# Shaping a minibinder against a Fur family regulator

The target is a Fur family transcriptional regulator from *Sulfurimonas* sp. Its site for the binder comprises two helical segments and the loops leading into them, a surface that mixes nonpolar patches with positive charges and hydrogen-bonding groups.

Target sequence: MINTTLLQKHNLKATPQRLEIVDVLSHNGHMNINDLYINLQMKFPSISLATIYKNVNIMLEKGFLLEVKLPDQKNVFELEKNEHSHVTCTKCSTVMDIDLDVQEILNKAQNVSNYHLSSNSLIFNGVCPRCLTLK

Starting minibinder, 77 residues: DAARRAARYYSRRDLNFMEDDLRDILEELRDDIYDAKRKIREHGASPASVEELELLKRFTAEAKAELREVRRMKAAQ

Modelled complex:
């Protein structure tokens, strides 16, 4: 019901497949198309990859999903939420949300560029604590 | 049969939504194929443009098969 209301608020029909995409992402955070497909096949054995792509694309168009562009790997998708940044582990490929106050950095970028900036796409690459410990 | 077993997991309302969504998907794919063919007519074939057209045809075949399965489940209800 809550997910149905959220989809409708974004002008999206609450289809069973869209509800499952929401459920999978709410539990897993970030997923690429292939992992979404594998997960959805568990409930919808006949689902096609075409159906996954088209649902993800319309959900992106309506602002329900966000695409996180990753260097050197497939992009991942996440549910729309408050502005946040991402860190990636170059060893295990884990993607983590981080909640940074970027206002000062944004202000500096505006001052240097003289642009009126509206958004950012801040992604950090490094090595996660688990992979650092395994050295 | 397999369709009857699968139909038990979905309400009629769910199956109606899935069918409507697949019809929309197929309409978009038809338009995408038309556009892909037009690009080839206007700019000539390339490996990339041929692969794009072949991918769209594959997606169309898969979506049609999915639509047939949804319709079979509805008929089994």
């Amino acid at each position: 019901m809550i997910n149905t209301t959220l989809l409708q608020k974004h002008n999206l029909k609450a289809t069973p497949q869209r509800l499952e995409i929401v459920d999978v992402l709410s539990h897993n955070g970030h997923m690429n198309i292939n992992d979404l497909y594998i997960n959805l096949q568990m409930k919808f054995p006949s689902i096609s990859l075409a159906t996954i792509y088209k649902n993800v694309n319309i959900m992106l168009e309506k602002g329900f999903l966000l695409e996180v562009k990753l260097p050197d790997q497939k992009n991942v998708f996440e549910l729309e939420k408050n502005e946040h940044s991402h860190v990636t582990c170059t060893k295990c490929s884990t993607v983590m949300d981080i909640d940074l106050d970027v206002q000062e950095i944004l202000n500096k970028a505006q001052n240097v560029s003289n642009y009126h900036l509206s958004s950012n796409s801040l992604i950090f690459n490094g090595v996660c604590p688990r992979c650092l410990t395994l050295k | 049969d397999a369709a009857r077993r699968a139909a038990r997991y979905y309400s009629r309302r769910d199956l109606n939504f899935m069918e409507d969504d697949l019809r929309d998907i197929l309409e978009e794919l038809r338009d995408d194929i038309y556009d892909a063919k037009r690009k080839i007519r206007e700019h000539g074939a390339s490996p990339a443009s041929v692969e794009e057209l072949e991918l769209l045809k594959r997606f169309t075949a898969e979506a049609k098969a999915e639509l047939r399965e949804v319709r079979r489940m509805k008929a089994a209800q």

All structures and binding changes here are computed predictions, not measurements. Each candidate is made from, and compared with, the parent sequence, meaning the best design so far.

## Around target Ser48 and Lys54

Once Ala63Arg is made, the binder is predicted to grip the target more loosely than the parent sequence does. Ala63, on binder helix 3, only grazes target Ser48. With arginine there, no reliable bound arrangement emerges. A long, charged side chain may not fit where a methyl group sits.

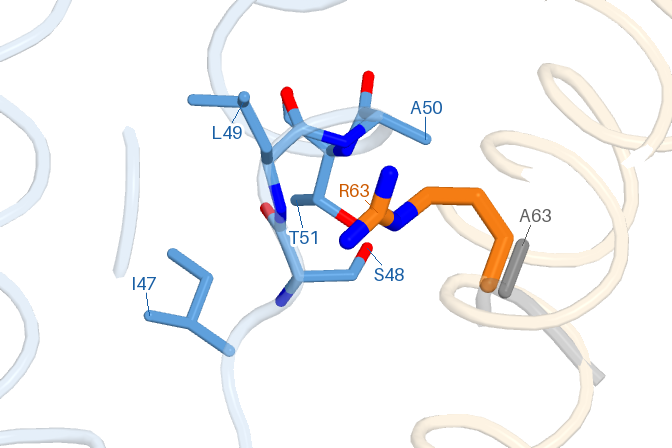
Ala63Arg, overlaid on the parent's pose near target Ile47 to Thr51, with the old side chain gray, the new one orange and target residues blue. In every panel, a dashed line is a polar contact in that particular model; the description keeps to bonds found in a majority of the models.

Under the Glu28Arg substitution, interaction with the target is expected to be disfavoured. Glu28, on binder helix 2, forms a salt bridge with target Lys54, whereas the candidate cannot be placed with confidence. Reversing the charge plausibly turns attraction into repulsion.

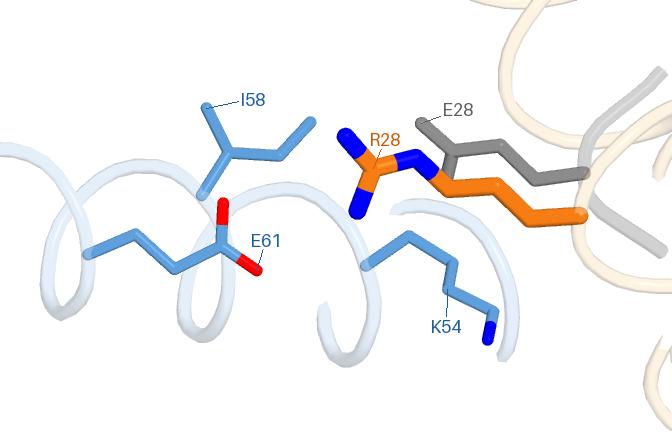
Glu28Arg, with target Lys54, Ile58 and Glu61.

Introduced together, Met18Trp and Glu28Ser are a large improvement for predicted binding. On binder helix 2, Met18 rests against target Pro16, while Trp18 lies against target Gln17 and Phe44. Ser28 replaces the salt bridge to target Lys54 with a hydrogen bond, and binder Glu66 loses its hydrogen bond to target Gln17.

The broad indole ring may help by spanning both segments of the site, and serine can engage lysine without repelling it, but neither substitution can be credited alone. Both are carried forward in the new parent sequence.

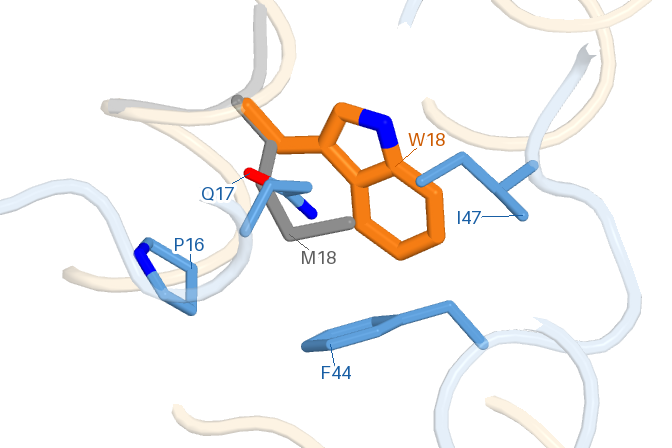
Met18Trp, with target Pro16, Gln17, Phe44 and Ile47.

## The flanks at target Tyr53 and Lys13

With Phe59Tyr in place, the modelled grip is looser than that of the parent sequence. Phe59, on binder helix 3, sits against target Ala50 and Tyr53. Tyrosine keeps these neighbours and also reaches target Leu49, so the contacts alone do not explain the decline. One possibility is that its hydroxyl gives up water without finding a hydrogen-bond partner.

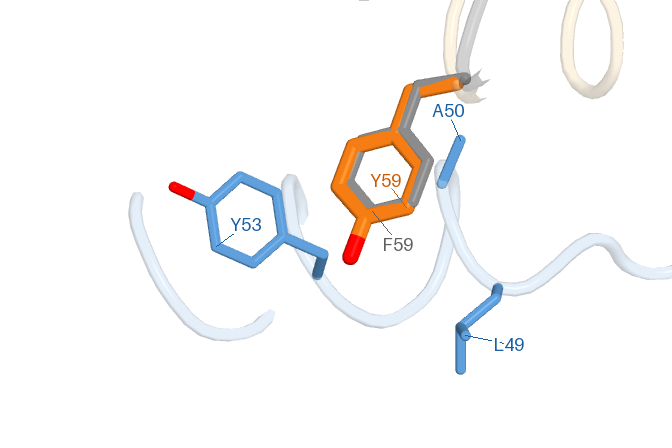
Phe59Tyr, with target Leu49, Ala50 and Tyr53.

Under Arg13Glu, the computed interaction is strongly disfavoured. Arg13, on binder helix 2, has no lasting contact with the target. Glutamate gains a salt bridge to target Lys13, but Tyr10, in a binder loop, loses its hydrogen bond to the backbone of target Lys43. The new pairing may draw this end of the binder out of position, which is why a substitution has to be judged across the whole interface.

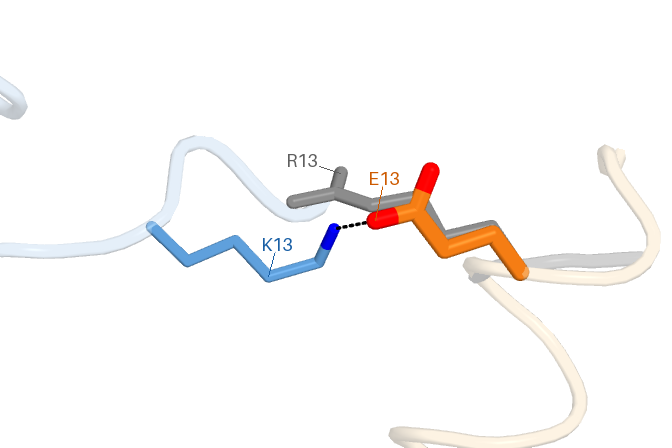
Arg13Glu beside target Lys13, with the parent binder overlaid on the new pose.

## Between target Thr15–Arg18 and Ser46–Asn55

Introduced into this binder, Asp21Met is a predicted improvement for binding. In the parent sequence, Asp21 on helix 2 makes a salt bridge with target Arg18 and a hydrogen bond with target Asn55. Methionine trades these for packing against target Thr15 and Gln17. Stripping water from a carboxylate is costly even when it finds partners, so a flexible, nonpolar chain may fill this space more cheaply. Met21 joins the parent sequence.

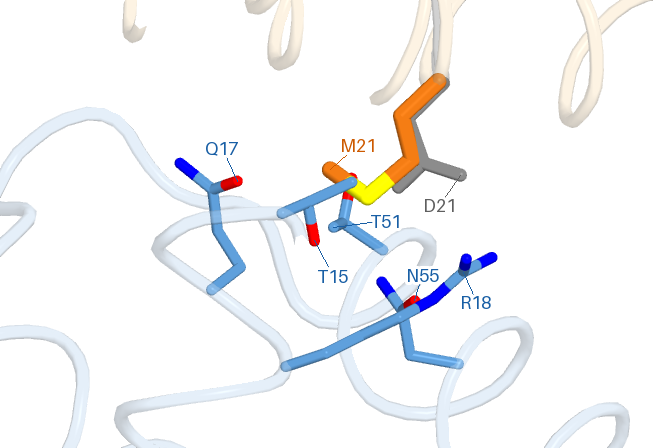
Asp21Met, with target Thr15, Gln17, Arg18, Thr51 and Asn55.

Once Glu62Lys is made, the binder is expected to hold the target far more loosely than the parent sequence does. Glu62, on binder helix 3, hydrogen-bonds to the backbone of target Ala50 in the parent, but the lysine candidate yields no dependable complex. A carboxylate can accept a hydrogen bond from a backbone NH and lysine cannot, which may account for the loss.

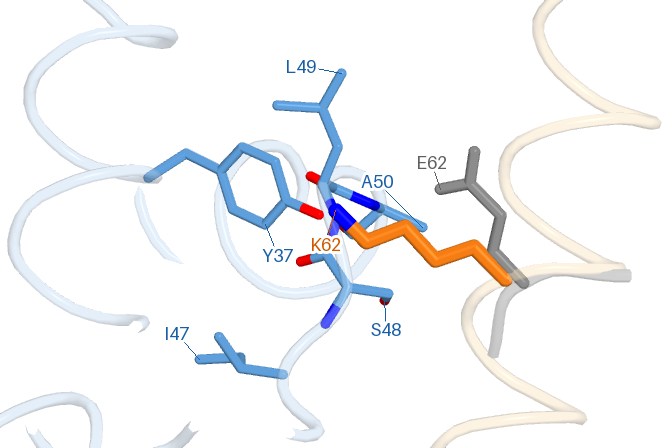
Glu62Lys, overlaid on the parent's pose, with target Tyr37 and Ile47 to Ala50.

Under the combination of Met21Ser and Glu66His, interaction is predicted to be strongly disfavoured. Glu66, on binder helix 3, lies against target Ser46 and Ile47 and hydrogen-bonds to target Thr51 and to both the side chain and backbone of Ser48. The candidate's placement is uncertain. Histidine probably cannot reproduce that network, and serine may be too short to replace Met21 against target Thr15 and Gln17, but their effects cannot be separated.

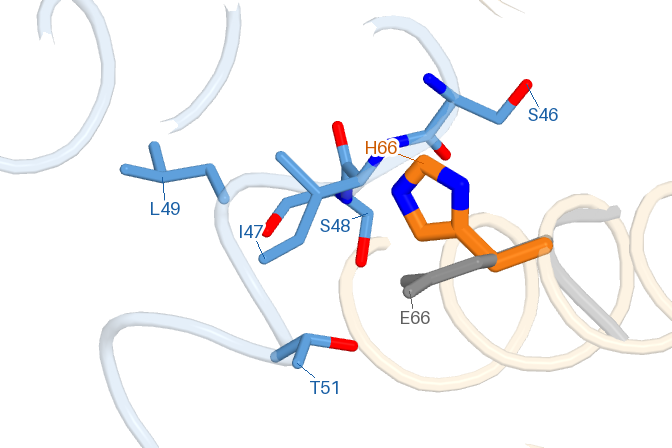
Glu66His, overlaid on the parent's pose, with target Ser46 to Leu49 and Thr51.

Introduced into the parent sequence that now carries Met21, Phe59Tyr is again a setback for modelled binding. Here phenylalanine touches target Leu49, Ala50 and Tyr53, while tyrosine retains only Leu49.

The effects spread across the binder. Tyr10 gains contact with target Pro16 but loses its hydrogen bond to the target's Lys43 backbone, Trp18 leaves target Phe44, and Met21 exchanges target Thr15 for Lys54 and Asn55. This suggests that an added hydroxyl can alter how the whole binder sits.

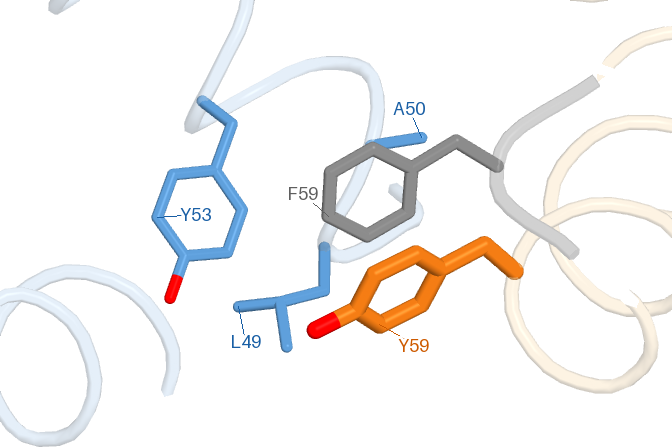
Phe59Tyr, shown beside target Leu49, Ala50 and Tyr53.

Once Met21Ser and Phe59Val are both made, the computed grip is much weaker than that of the parent sequence. No trustworthy arrangement is found for this candidate. Both side chains shrink, which presumably removes packing against target Thr15 and Gln17 on helix 2's side and against target Leu49, Ala50 and Tyr53 on helix 3's. The share due to each is unknown.

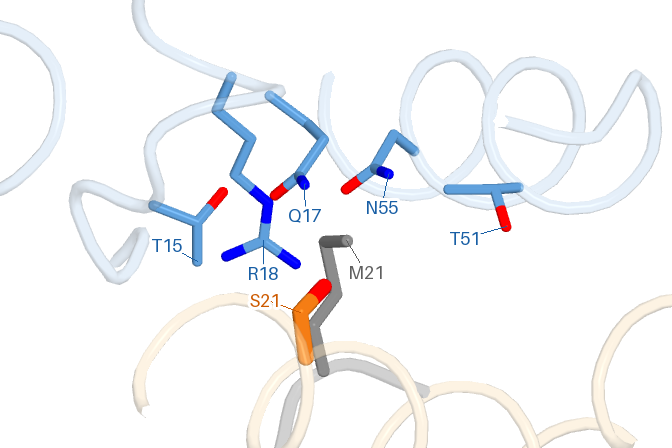
Met21Ser, with target Thr15, Gln17, Arg18, Thr51 and Asn55.

With Asp14Glu and Glu62Ile together, interaction is expected to be heavily disfavoured. In the parent sequence, Asp14 on helix 2 leans on target Pro16, and Glu62 bonds to the backbone of target Ala50. The new contacts cannot be assigned reliably. Isoleucine's side chain cannot form that hydrogen bond, although the extra length at position 14 could also contribute.

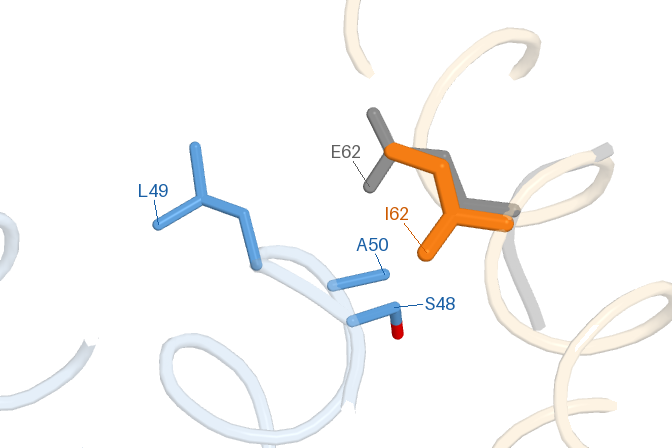
Glu62Ile, overlaid on the parent's pose, with target Ser48, Leu49 and Ala50.

Introduced alone, Met21Pro is a severe setback for predicted binding. The packing of Met21 against target Thr15 and Gln17 gives way to an uncertain placement. Proline lacks both methionine's reach and the backbone NH that a helix relies on, so it may distort binder helix 2 as well as leave a gap.

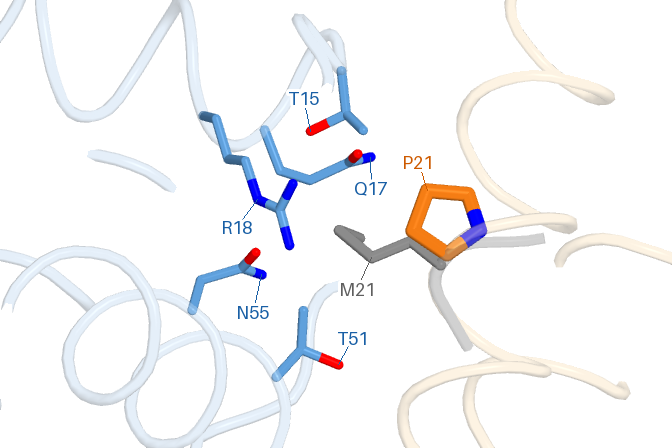
Met21Pro, with target Thr15, Gln17, Arg18, Thr51 and Asn55.

After Asp14Val and Glu66Gln, the binder is predicted to grip far more loosely than the parent sequence does, and no convincing complex emerges. Glutamine is about the size of glutamate but is neutral, with a donor group in place of one acceptor oxygen, which may weaken the network at target Ser48 and Thr51. However, valine is a β-branched residue that suits helices poorly, and it could equally disturb the contact with target Pro16.

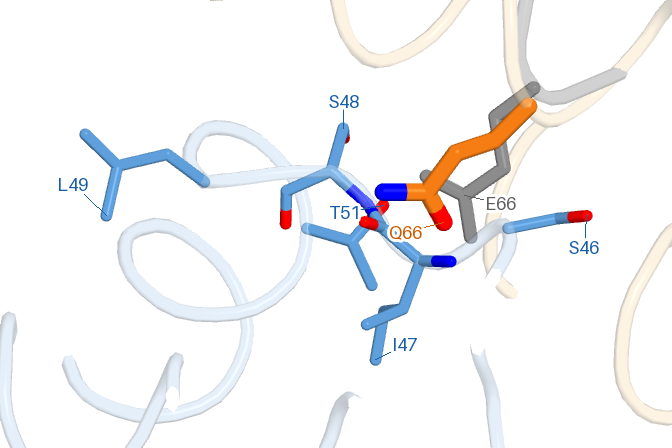
Glu66Gln, overlaid on the parent's pose, with target Ser46 to Leu49 and Thr51.

Under Glu66Tyr alone, the modelled interaction is strongly disfavoured. This candidate also lacks a well-defined bound position, but it isolates binder position 66. A bulky ring seems unable to replace a carboxylate that fits beside target Ser46 and Ile47 while bonding to Ser48 and Thr51. That reading also fits the histidine and glutamine candidates.

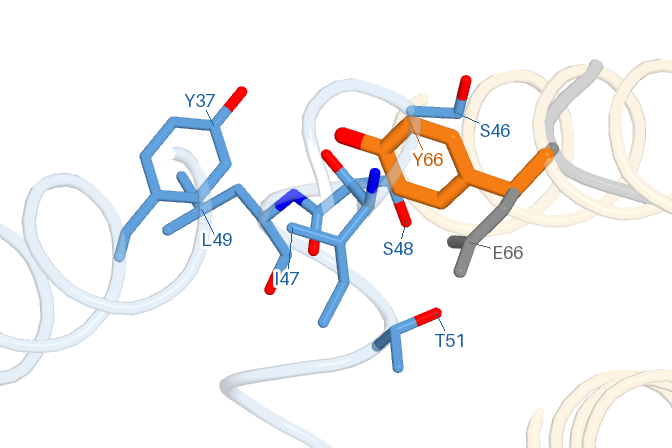
Glu66Tyr, overlaid on the parent's pose, with target Tyr37, Ser46 to Leu49 and Thr51.

## Beside target Lys43 and Phe44

Introduced into binder helix 1, Tyr9Met is an improvement for computed binding. Tyr9 makes no persistent contact with the target, and methionine only brushes target Lys43. So light a touch does not readily explain the gain. Met9 is carried forward in the parent sequence.

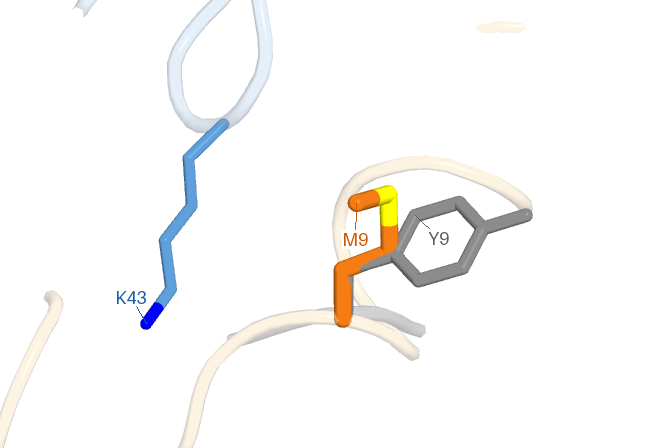
Tyr9Met, with target Lys43.

Once Trp18Tyr and Glu62Ala are made, the binder is expected to hold the target much more loosely than the parent sequence does. Tyr18 keeps contact with target Gln17 but no longer reaches Phe44. Ala62 lacks the hydrogen bond to the backbone of target Ala50 and merely skims Ser48. Binder Tyr10 also loses its bond to the backbone of target Lys43. Both smaller side chains appear to fall short of their partners, and either could drive the decline.

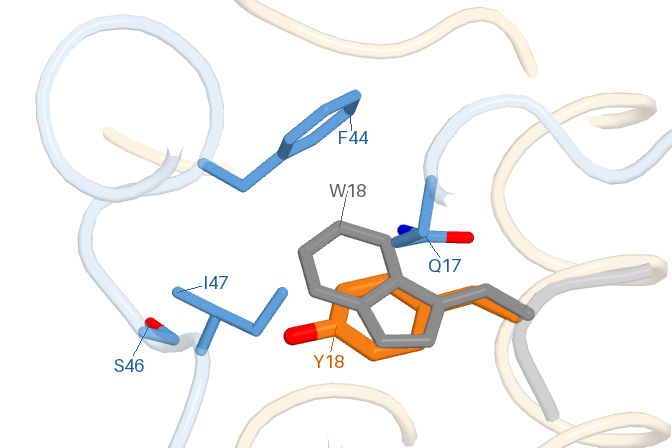
Trp18Tyr, with target Gln17, Phe44, Ser46 and Ile47.

## The interface as a whole

The best design carries Tyr9Met, Met18Trp, Asp21Met and Glu28Ser. It is predicted to bind far better than the starting design, and its interface is modelled with confidence.

Final sequence: DAARRAARMYSRRDLNFWEDMLRDILESLRDDIYDAKRKIREHGASPASVEELELLKRFTAEAKAELREVRRMKAAQ

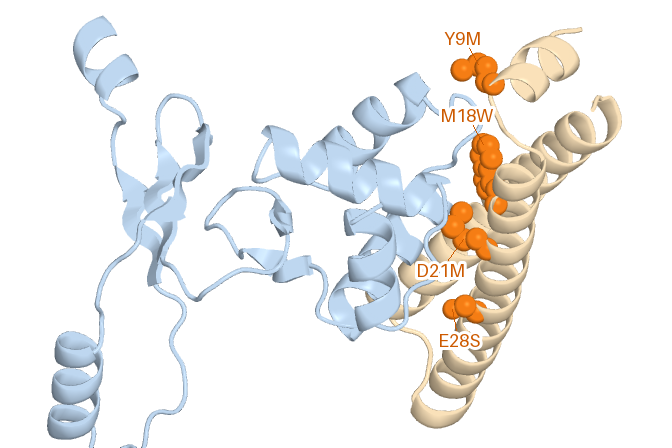
The final complex, with the target pale blue, the binder pale orange and side chains that differ from the start as orange spheres.

On binder helix 3, the predictions favour glutamates at positions 62 and 66, bonding to the target's Ala50 backbone and to Ser48 and Thr51, respectively. At position 59 they prefer phenylalanine to tyrosine against target Ala50 and Tyr53.

On helix 2, they favour nonpolar packing from Met21 against target Thr15 and Gln17. A broad ring at position 18, reaching target Gln17 and Phe44, also appears useful, though that evidence comes from paired substitutions. Target Lys54 is met by a hydrogen bond from binder Ser28, a salt bridge from Asp32, and packing from Ile25 and Leu29. Near target Lys43, the favoured binder has methionine at position 9 and keeps Tyr10 bonded to the target backbone.

The predictions argue against positive charge at binder positions 28, 62 and 63, a bulky ring at 66, proline at 21 and glutamate at 13. They also discourage the paired substitutions that shrink side chains at 21 and 59, or at 18 and 62. Overall, they favour close packing and intact hydrogen bonds to the target backbone over simply adding salt bridges.